Engineer: The target is a TauD/TfdA-like domain-containing protein from Phytophthora fragariae. Its site consists mostly of beta strands, with exposed backbone edges and a hydrophobic patch bordered by charged residues.

Target sequence: MSFHYDGMFKKKTPESTELGDAPVFMFFHCVEAAPPEDDPKHGNTIITDTRRLLSSLPESTVERLKKISLEYRTSLFKQQEFVHTSPVVVTHPMTGELALRYHEPWGPEKTKMHPTYVTSVGYDPESSDKDEDADFVTETLQQRLYSEEFAHWHQWVKGEFVVMDNVSQLHARTKLGMGGRHMRRIHLN

Starting minibinder, 86 residues: MRRRRSRRERRRDRFFVLRFPLSLFEQSEDPGDVSISRRELREMAENDPNAAAALRALYRLLYEGDDSVDEELIVKFLLAIILAKR

The predicted pose of the binder on its target:
């Protein structure tokens, strides 16, 4: 499953920060773990600290990312469309550090429930040109988000909690193998 | 020892794995995903010193990288939220 943060499409209220009403603290709780698999990467939650990722990039790359805003579109069962626009680089409201707000493009070939489409703000969809800014973000982030240099690939054990900062960290899920699991999410806003 | 070294490495990444004895997790049926609003959190902290302490511990852990916080307090707080939401 794609890298994202929770609450991207949550409706903003007058009390919302510049980051919207997305949860601030996030927890995963493993109620039941998946059965053991031959592939240790199945059934993982991947968590990537975007602060460290950004600090690893050339300054010119970071400065270009700061100028990019992306528009994210998702449709539930191809019926309703939800849209969110956000800068790729934000300032963490509590720590003052730079962080990434991002959702990987995730087409209908990979999910039937929540395909997510991504374009840069200001991109002309009738143009024959590529979406250069969106491509730049994808090319900069995709391999790094999954790299064990920056990402923690977490294999679940029944009863574990993982506690994370939903502002500065992105997460993804690998596919399950055989058998199910039971995970709970807890959002503190 | 093992927890502190892992937390120092994870402190750079700002996530933490917390573990609690499994017997405490087999109480009630799962309410599913839980979301607590800003208003609810404020009310919990105002009315329960343990909730206030847990939230301060979370702040120190996740924002300040303080891996000396009381993890059991955090886990008990999370479990109380789960049980309250059924």
């Amino acid at each position: 499953m794609s890298f994202h943060y929770d609450g991207m499409f949550k409706k903003k209220t007058p009390e919302s920060t510049e980051l919207g009403d997305a949860p601030v603290f996030m927890f995963f709780h493993c109620v039941e773990a998946a059965p053991p698999e031959d592939d240790p990467k199945h059934g993982n939650t991947i968590i990537t600290d975007t602060r460290r990722l950004l600090s690893s990039l050339p300054e010119s790359t970071v400065e270009r990312l700061k100028k990019i805003s992306l528009e994210y579109r998702t449709s539930l069962f191809k019926q309703q469309e939800f849209v969110h626009t956000s800068p790729v680089v934000v300032t963490h409201p509590m720590t003052g550090e730079l962080a990434l707000r991002y959702h990987e493009p995730w087409g209908p070939e990979k999910t039937k429930m929540h395909p997510t489409y991504v374009t840069s703000v200001g991109y002309d969809p009738e143009s024959s040109d590529k979406d250069e800014d969106a491509d730049f973000v994808t090319e900069t982030l995709q391999q790094r988000l999954y790299s064990e240099e920056f990402a923690h690939w977490h294999q679940w054990v029944k009863g574990e909690f993982v506690v994370m900062d939903n502002v500065s960290q992105l997460h993804a899920r690998t596919k399950l193998g055989m058998g199910g699991r039971h995970m709970r999410r807890i959002h503190l806003n | 020892m093992r927890r502190r070294r892992s937390r120092r490495e994870r402190r750079r990444d700002r996530f933490f794995v917390l573990r609690f004895p499994l017997s405490l997790f087999e109480q009630s049926e799962d309410p599913g995903d839980v979301s607590i609003s800003r208003r609810e959190l404020r009310e919990m902290a105002e009315n329960d010193p343990n909730a206030a302490a847990a939230l301060r511990a979370l702040y120190r852990l996740l924002y300040e990288g303080d891996d000396s916080v009381d993890e059991e307090l955090i886990v008990k707080f999370l479990l109380a939220i789960i049980l309250a939401k059924r």

Analyst: All structures and outcomes here are model predictions, not measurements. The binder's two strands pair with target strands, one at F161 and V163, the other from R185 to N189. Its third and fourth helices cover target F25, F27 and F161. Each variant is compared with the parent, the best design so far.

Engineer: Binder L58, in the third helix, rests against target F25 and F27. Does L58M weaken the interaction?

Analyst: Yes, it is predicted to weaken it. Methionine keeps target F27 and reaches L188 but leaves F25, so that aromatic contact may matter here. Leucine stays.

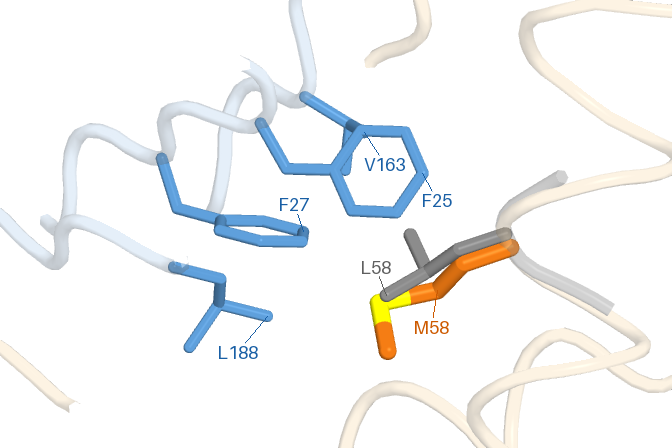
L58M near target F25, F27 and L188, with the old side chain gray, the new one orange and target residues blue. Only one of the repeated predictions is pictured each time, with dashes for its possible hydrogen bonds; only those that persist from model to model count as bonds in the text.

Engineer: Binder L18, in the first strand, makes a backbone hydrogen bond with target F161 and touches V163. What is the expected outcome of L18F?

Analyst: Likely comparable to the parent, so it is not adopted. The ring adds packing against target F161 while both old contacts survive, but apparently contributes little.

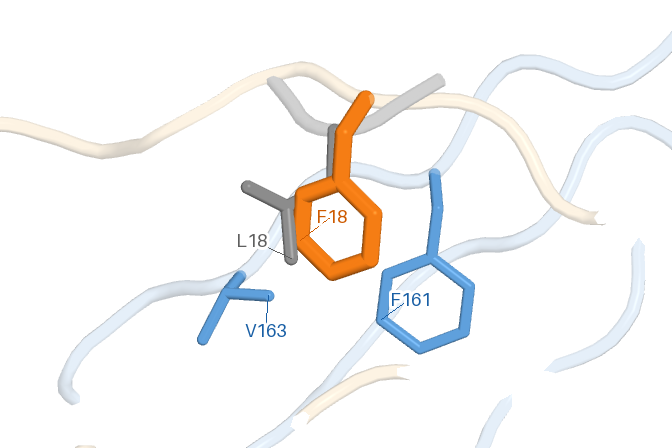
L18F beside target F161 and V163.

Engineer: Back to binder L58, on target F25 and F27. Would you expect L58Y to destabilise the complex?

Analyst: No, predicted stability stays about the same, and the parent stands. Tyrosine keeps both target rings, adds V163 and hydrogen-bonds to the M164 backbone. Binder L41 and L62 lose some packing, however, which may cancel the gain.

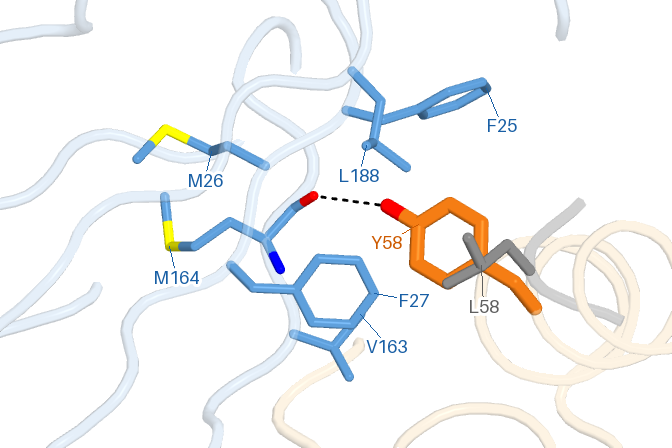
L58Y among target F25, F27, V163 and M164.

Engineer: Binder L41, in the second helix, leans on target L188. Does the L41F variant hold on more tightly?

Analyst: Seemingly not; its modelled grip loosens. Phenylalanine meets target F25 and N189 instead of L188. The rigid ring may fit this space less well than leucine, which stays.

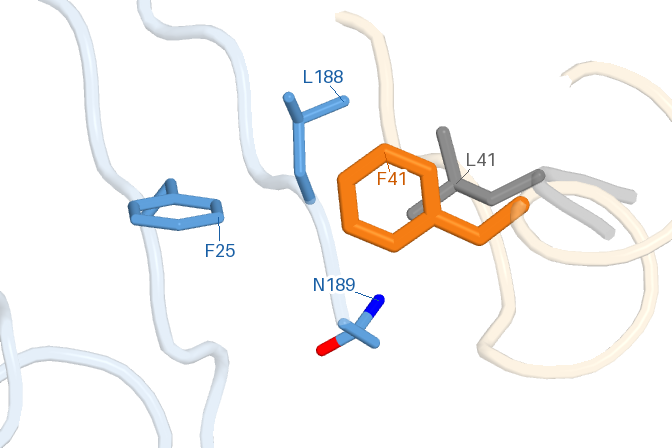
L41F with target F25, L188 and N189.

Engineer: In the binder's first helix, R12 lies against target R52, while D13 forms a salt bridge with R52, sits near D49 and bonds through its backbone to Q169. Binder R38, in the second helix, grazes target N189. What does R12E/D13E/R38L do to the strength of the complex?

Analyst: It greatly weakens it in the prediction and is dropped. The binder cannot be placed reliably, so there are no contacts to explain the loss, and no single substitution can be blamed.

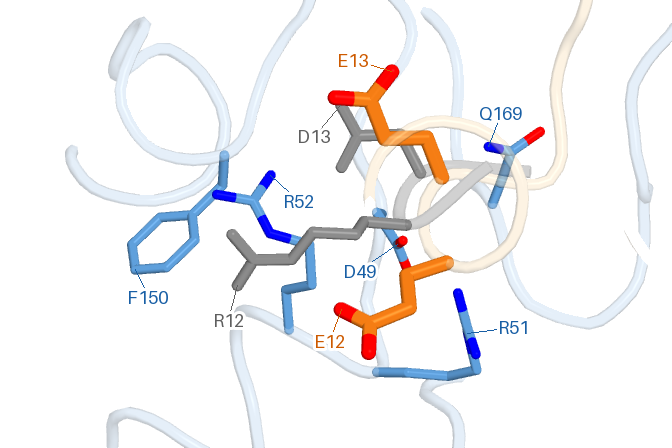
R12E and D13E near target D49, R52 and Q169.

Engineer: Binder L18 touches target V163, loop residue F20 brushes target G159, and L41 contacts target L188. Does L18I/F20Y/L41F weaken the interaction?

Analyst: Yes, the computed interaction weakens, so the parent stays. I18 keeps its backbone bond but loses target V163, Y20 still only brushes G159, and F41 this time retains L188. L41F is unfavorable alone and may contribute, but the effects cannot be separated.

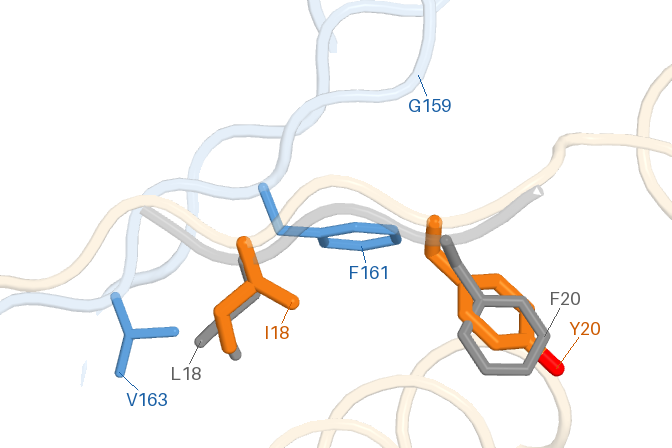
L18I and F20Y beside target G159, F161 and V163.

Engineer: Binder D13 pairs with target R52 close to the like-charged D49. Binder Q19 would replace a loop arginine lying on target E160, and binder Y59, in the third helix, touches target M94. What is the expected outcome of D13L/R19Q/Y59R?

Analyst: Likely improved, and this variant becomes the parent. L13 settles against target F150 and H152, Q19 only skims K158 and E160, and R59 contacts target F25. Binder F15 also gains target H154 and V162. Trading a mixed charge environment for aromatic packing at position 13 could help, though none of the substitutions is tested alone.

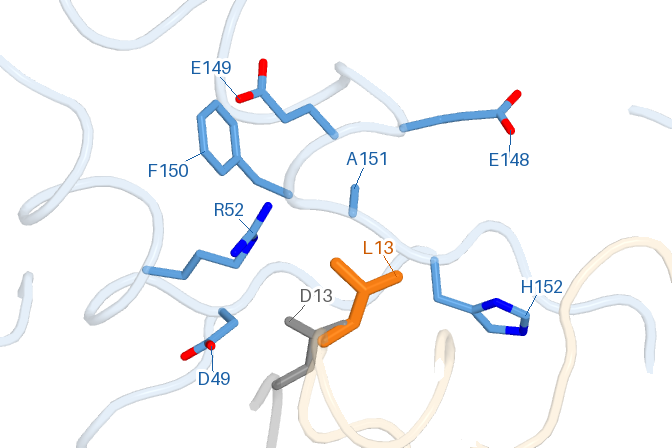
D13L with target D49, R52, F150 and H152.

Engineer: Binder V34, in the second strand, pairs backbones with target R185 and H187. Would you expect V34A to destabilise the complex?

Analyst: Yes, the complex is predicted to be less stable, so valine stays. The backbone bonds survive, but binder F15 loses target H154 and binder L58 loses target F27. Beta-branched valine favors strands more than alanine does, so it may help hold the binder in position.

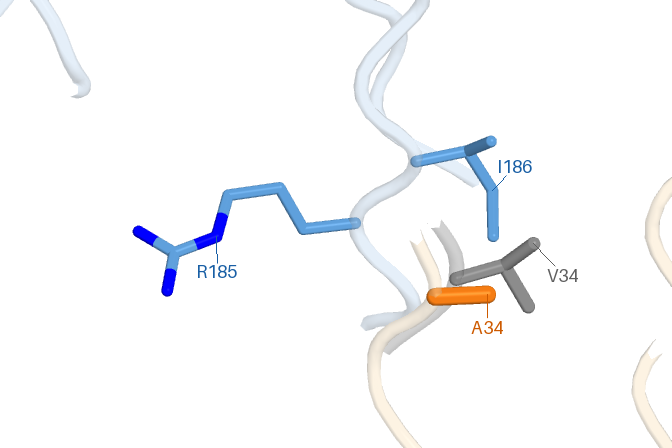
V34A beside target R185 and I186.

Engineer: Binder loop residue D33 lies against target R185, forming a salt bridge and a hydrogen bond to its backbone. Does the D33Q variant hold on more tightly?

Analyst: Seemingly not; its predicted grip loosens. Glutamine still touches and hydrogen-bonds to target R185, and reaches H187, but a neutral amide cannot form the salt bridge. That charge pairing probably matters, and aspartate is kept.

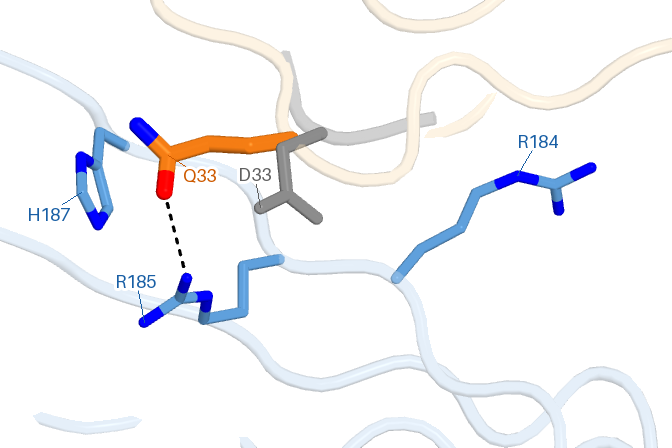
D33Q near target R184, R185 and H187.

Engineer: Binder L62, in the third helix, contacts target F25, V163, M164 and D165. What does L62I do to the strength of the complex?

Analyst: It weakens it in the model. Isoleucine loses target M164 while keeping the others. Branching closer to the backbone probably suits both this pocket and the helix less well, so leucine remains.

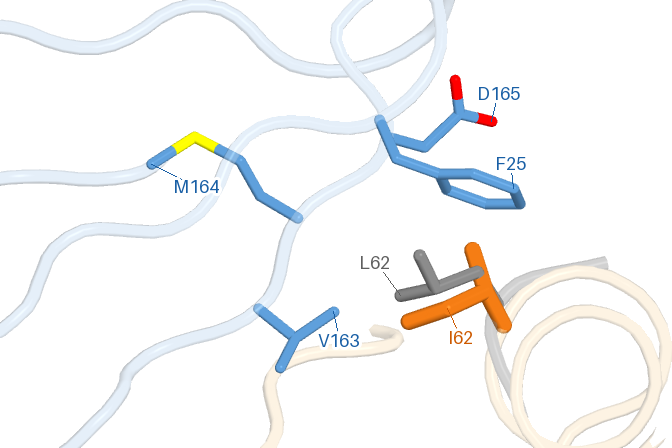
L62I among target F25, V163, M164 and D165.

Engineer: Binder loop residue F15 touches target I47, H152, H154 and V162. Binder R59 rests on target F25, and V75, in the fourth helix, on target F161. Does F15M/R59Y/V75W weaken the interaction?

Analyst: Yes, the predicted loss is large, and the parent stands. M15 gives up target H154, Y59 returns to M94, and W75 has no lasting target contact. Binder L13 also loses target F150. Tryptophan may be too bulky for the valine's place, but its effect is not isolated.

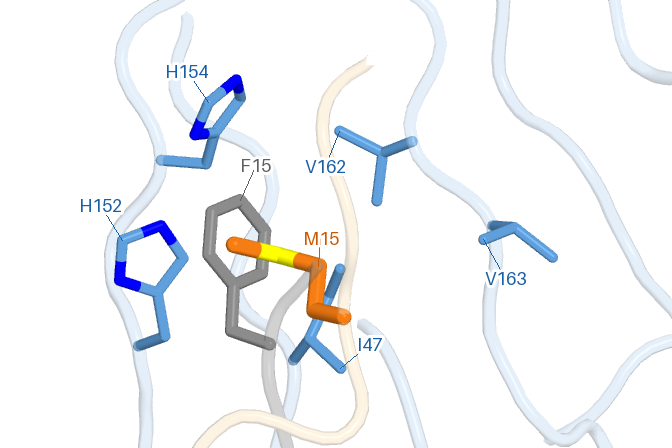
F15M with target I47, H152, H154 and V162.

Engineer: Binder F15 has those same contacts, and F16, in the first strand, pairs backbones with target V163. The binder's own F25, in a loop, touches target H29. What is the expected outcome of F15W/F16V/F25L?

Analyst: Likely severely impaired, so it is discarded. W15 retains only target H152, while V16 keeps the backbone bond and L25 keeps H29. Binder R5 loses its bonds to the target E148 and A151 backbones, and L13 leaves target F150. The large indole might displace this region, although the other substitutions could share the blame.

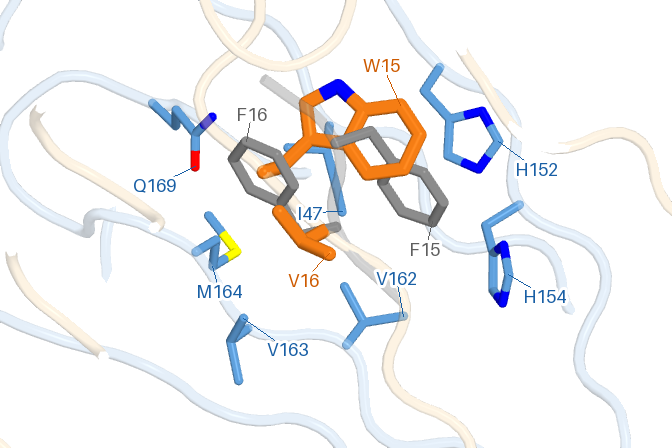
F15W and F16V near target I47, H152, V162 and V163.

Engineer: Binder G32, in a loop, makes only glancing contact with target R184. Would you expect G32E to destabilise the complex?

Analyst: Yes, the modelled complex is destabilised. E32 gains a backbone bond with target R185, but binder D30 loses target H182 and binder D33 loses its bond to the R185 backbone. Glycine, which stays, may allow a loop shape that positions both aspartates.

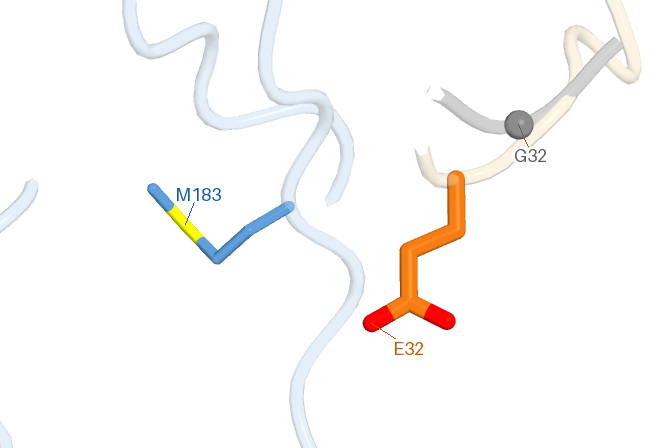
G32E beside target M183.

Engineer: Take binder F15 again, on target I47, H152, H154 and V162. Does the F15V variant hold on more tightly?

Analyst: Seemingly yes, by the prediction, and it becomes the parent. Valine keeps only target I47 and H152, but binder R2 now reaches target P40, and binder R4 touches target Q155 and bonds to its backbone. A compact side chain may let the binder's N-terminus settle against the target.

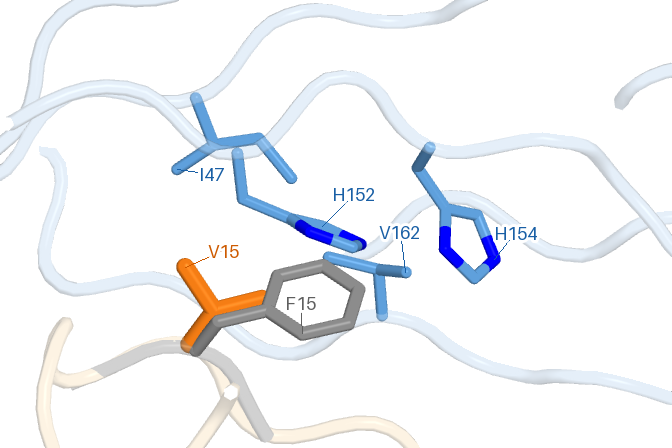
F15V with target I47, H152, H154 and V162.

Engineer: Binder I82, in the fourth helix, sits against target R184 and I186. What does I82L do to the strength of the complex?

Analyst: Nothing notable is predicted, so isoleucine stays. Leucine keeps both contacts and adds target F161. Binder E26 gains a salt bridge with target K158, while D33 loses its bond to the target R185 backbone. Either isomer seems to fit.

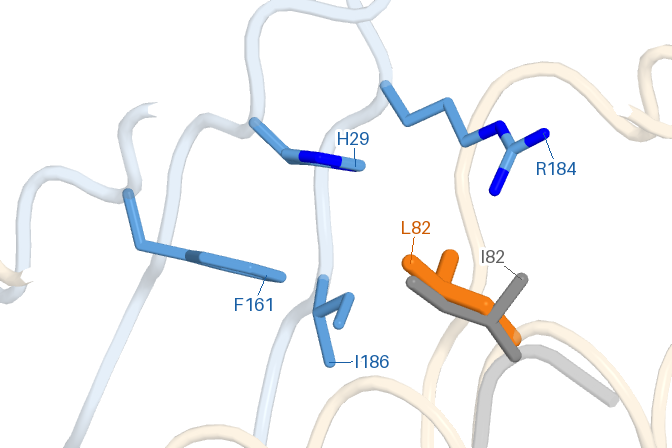
I82L near target F161, R184 and I186.

Engineer: Which design comes out best overall?

Analyst: The one carrying D13L/F15V/R19Q/Y59R, which is predicted to bind far better than the start, with a confidently modelled interface.

Final sequence: MRRRRSRRERRRLRVFVLQFPLSLFEQSEDPGDVSISRRELREMAENDPNAAAALRALRRLLYEGDDSVDEELIVKFLLAIILAKR

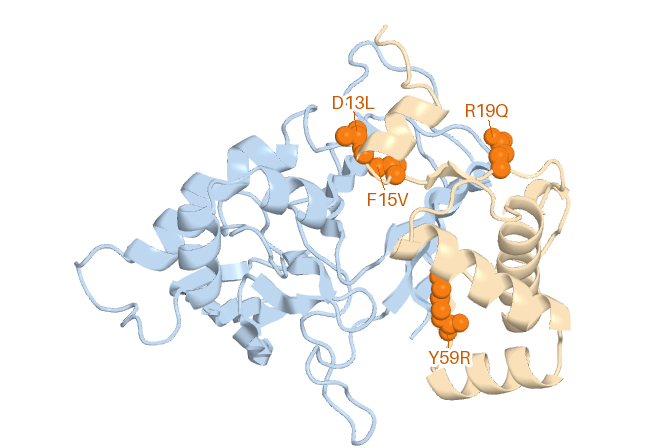
The whole final complex, with the target pale blue, the binder pale orange and side chains that differ from the start as orange spheres.

Engineer: What does this target want from a binder?

Analyst: The predictions favor backbone pairing along two target strands, through binder F16 and L18 on one side and V34 and I36 on the other, with valine preferred over alanine at 34. Between them, binder L58, L62, Y63, V75, L78 and L79 cover the hydrophobic patch around target F25, F27 and F161. Leucine suits binder positions 41, 58 and 62, while L18F, L58Y and I82L are tolerated without gain.

At the rim, they favor binder aspartates at 30 and 33 facing target R184 and R185, with glycine at 32. Near target I47 and H152, they favor a small hydrophobic side chain at binder position 15, along with L13, whose support comes only in combination with Q19 and R59.

They argue against L58M, L41F, L62I, V34A, D33Q and G32E, and strongly against R12E/D13E/R38L and the combinations placing tryptophan at 15 or 75. Extra contacts alone do not ensure better predicted binding, since a new side chain can cost the binder contacts elsewhere.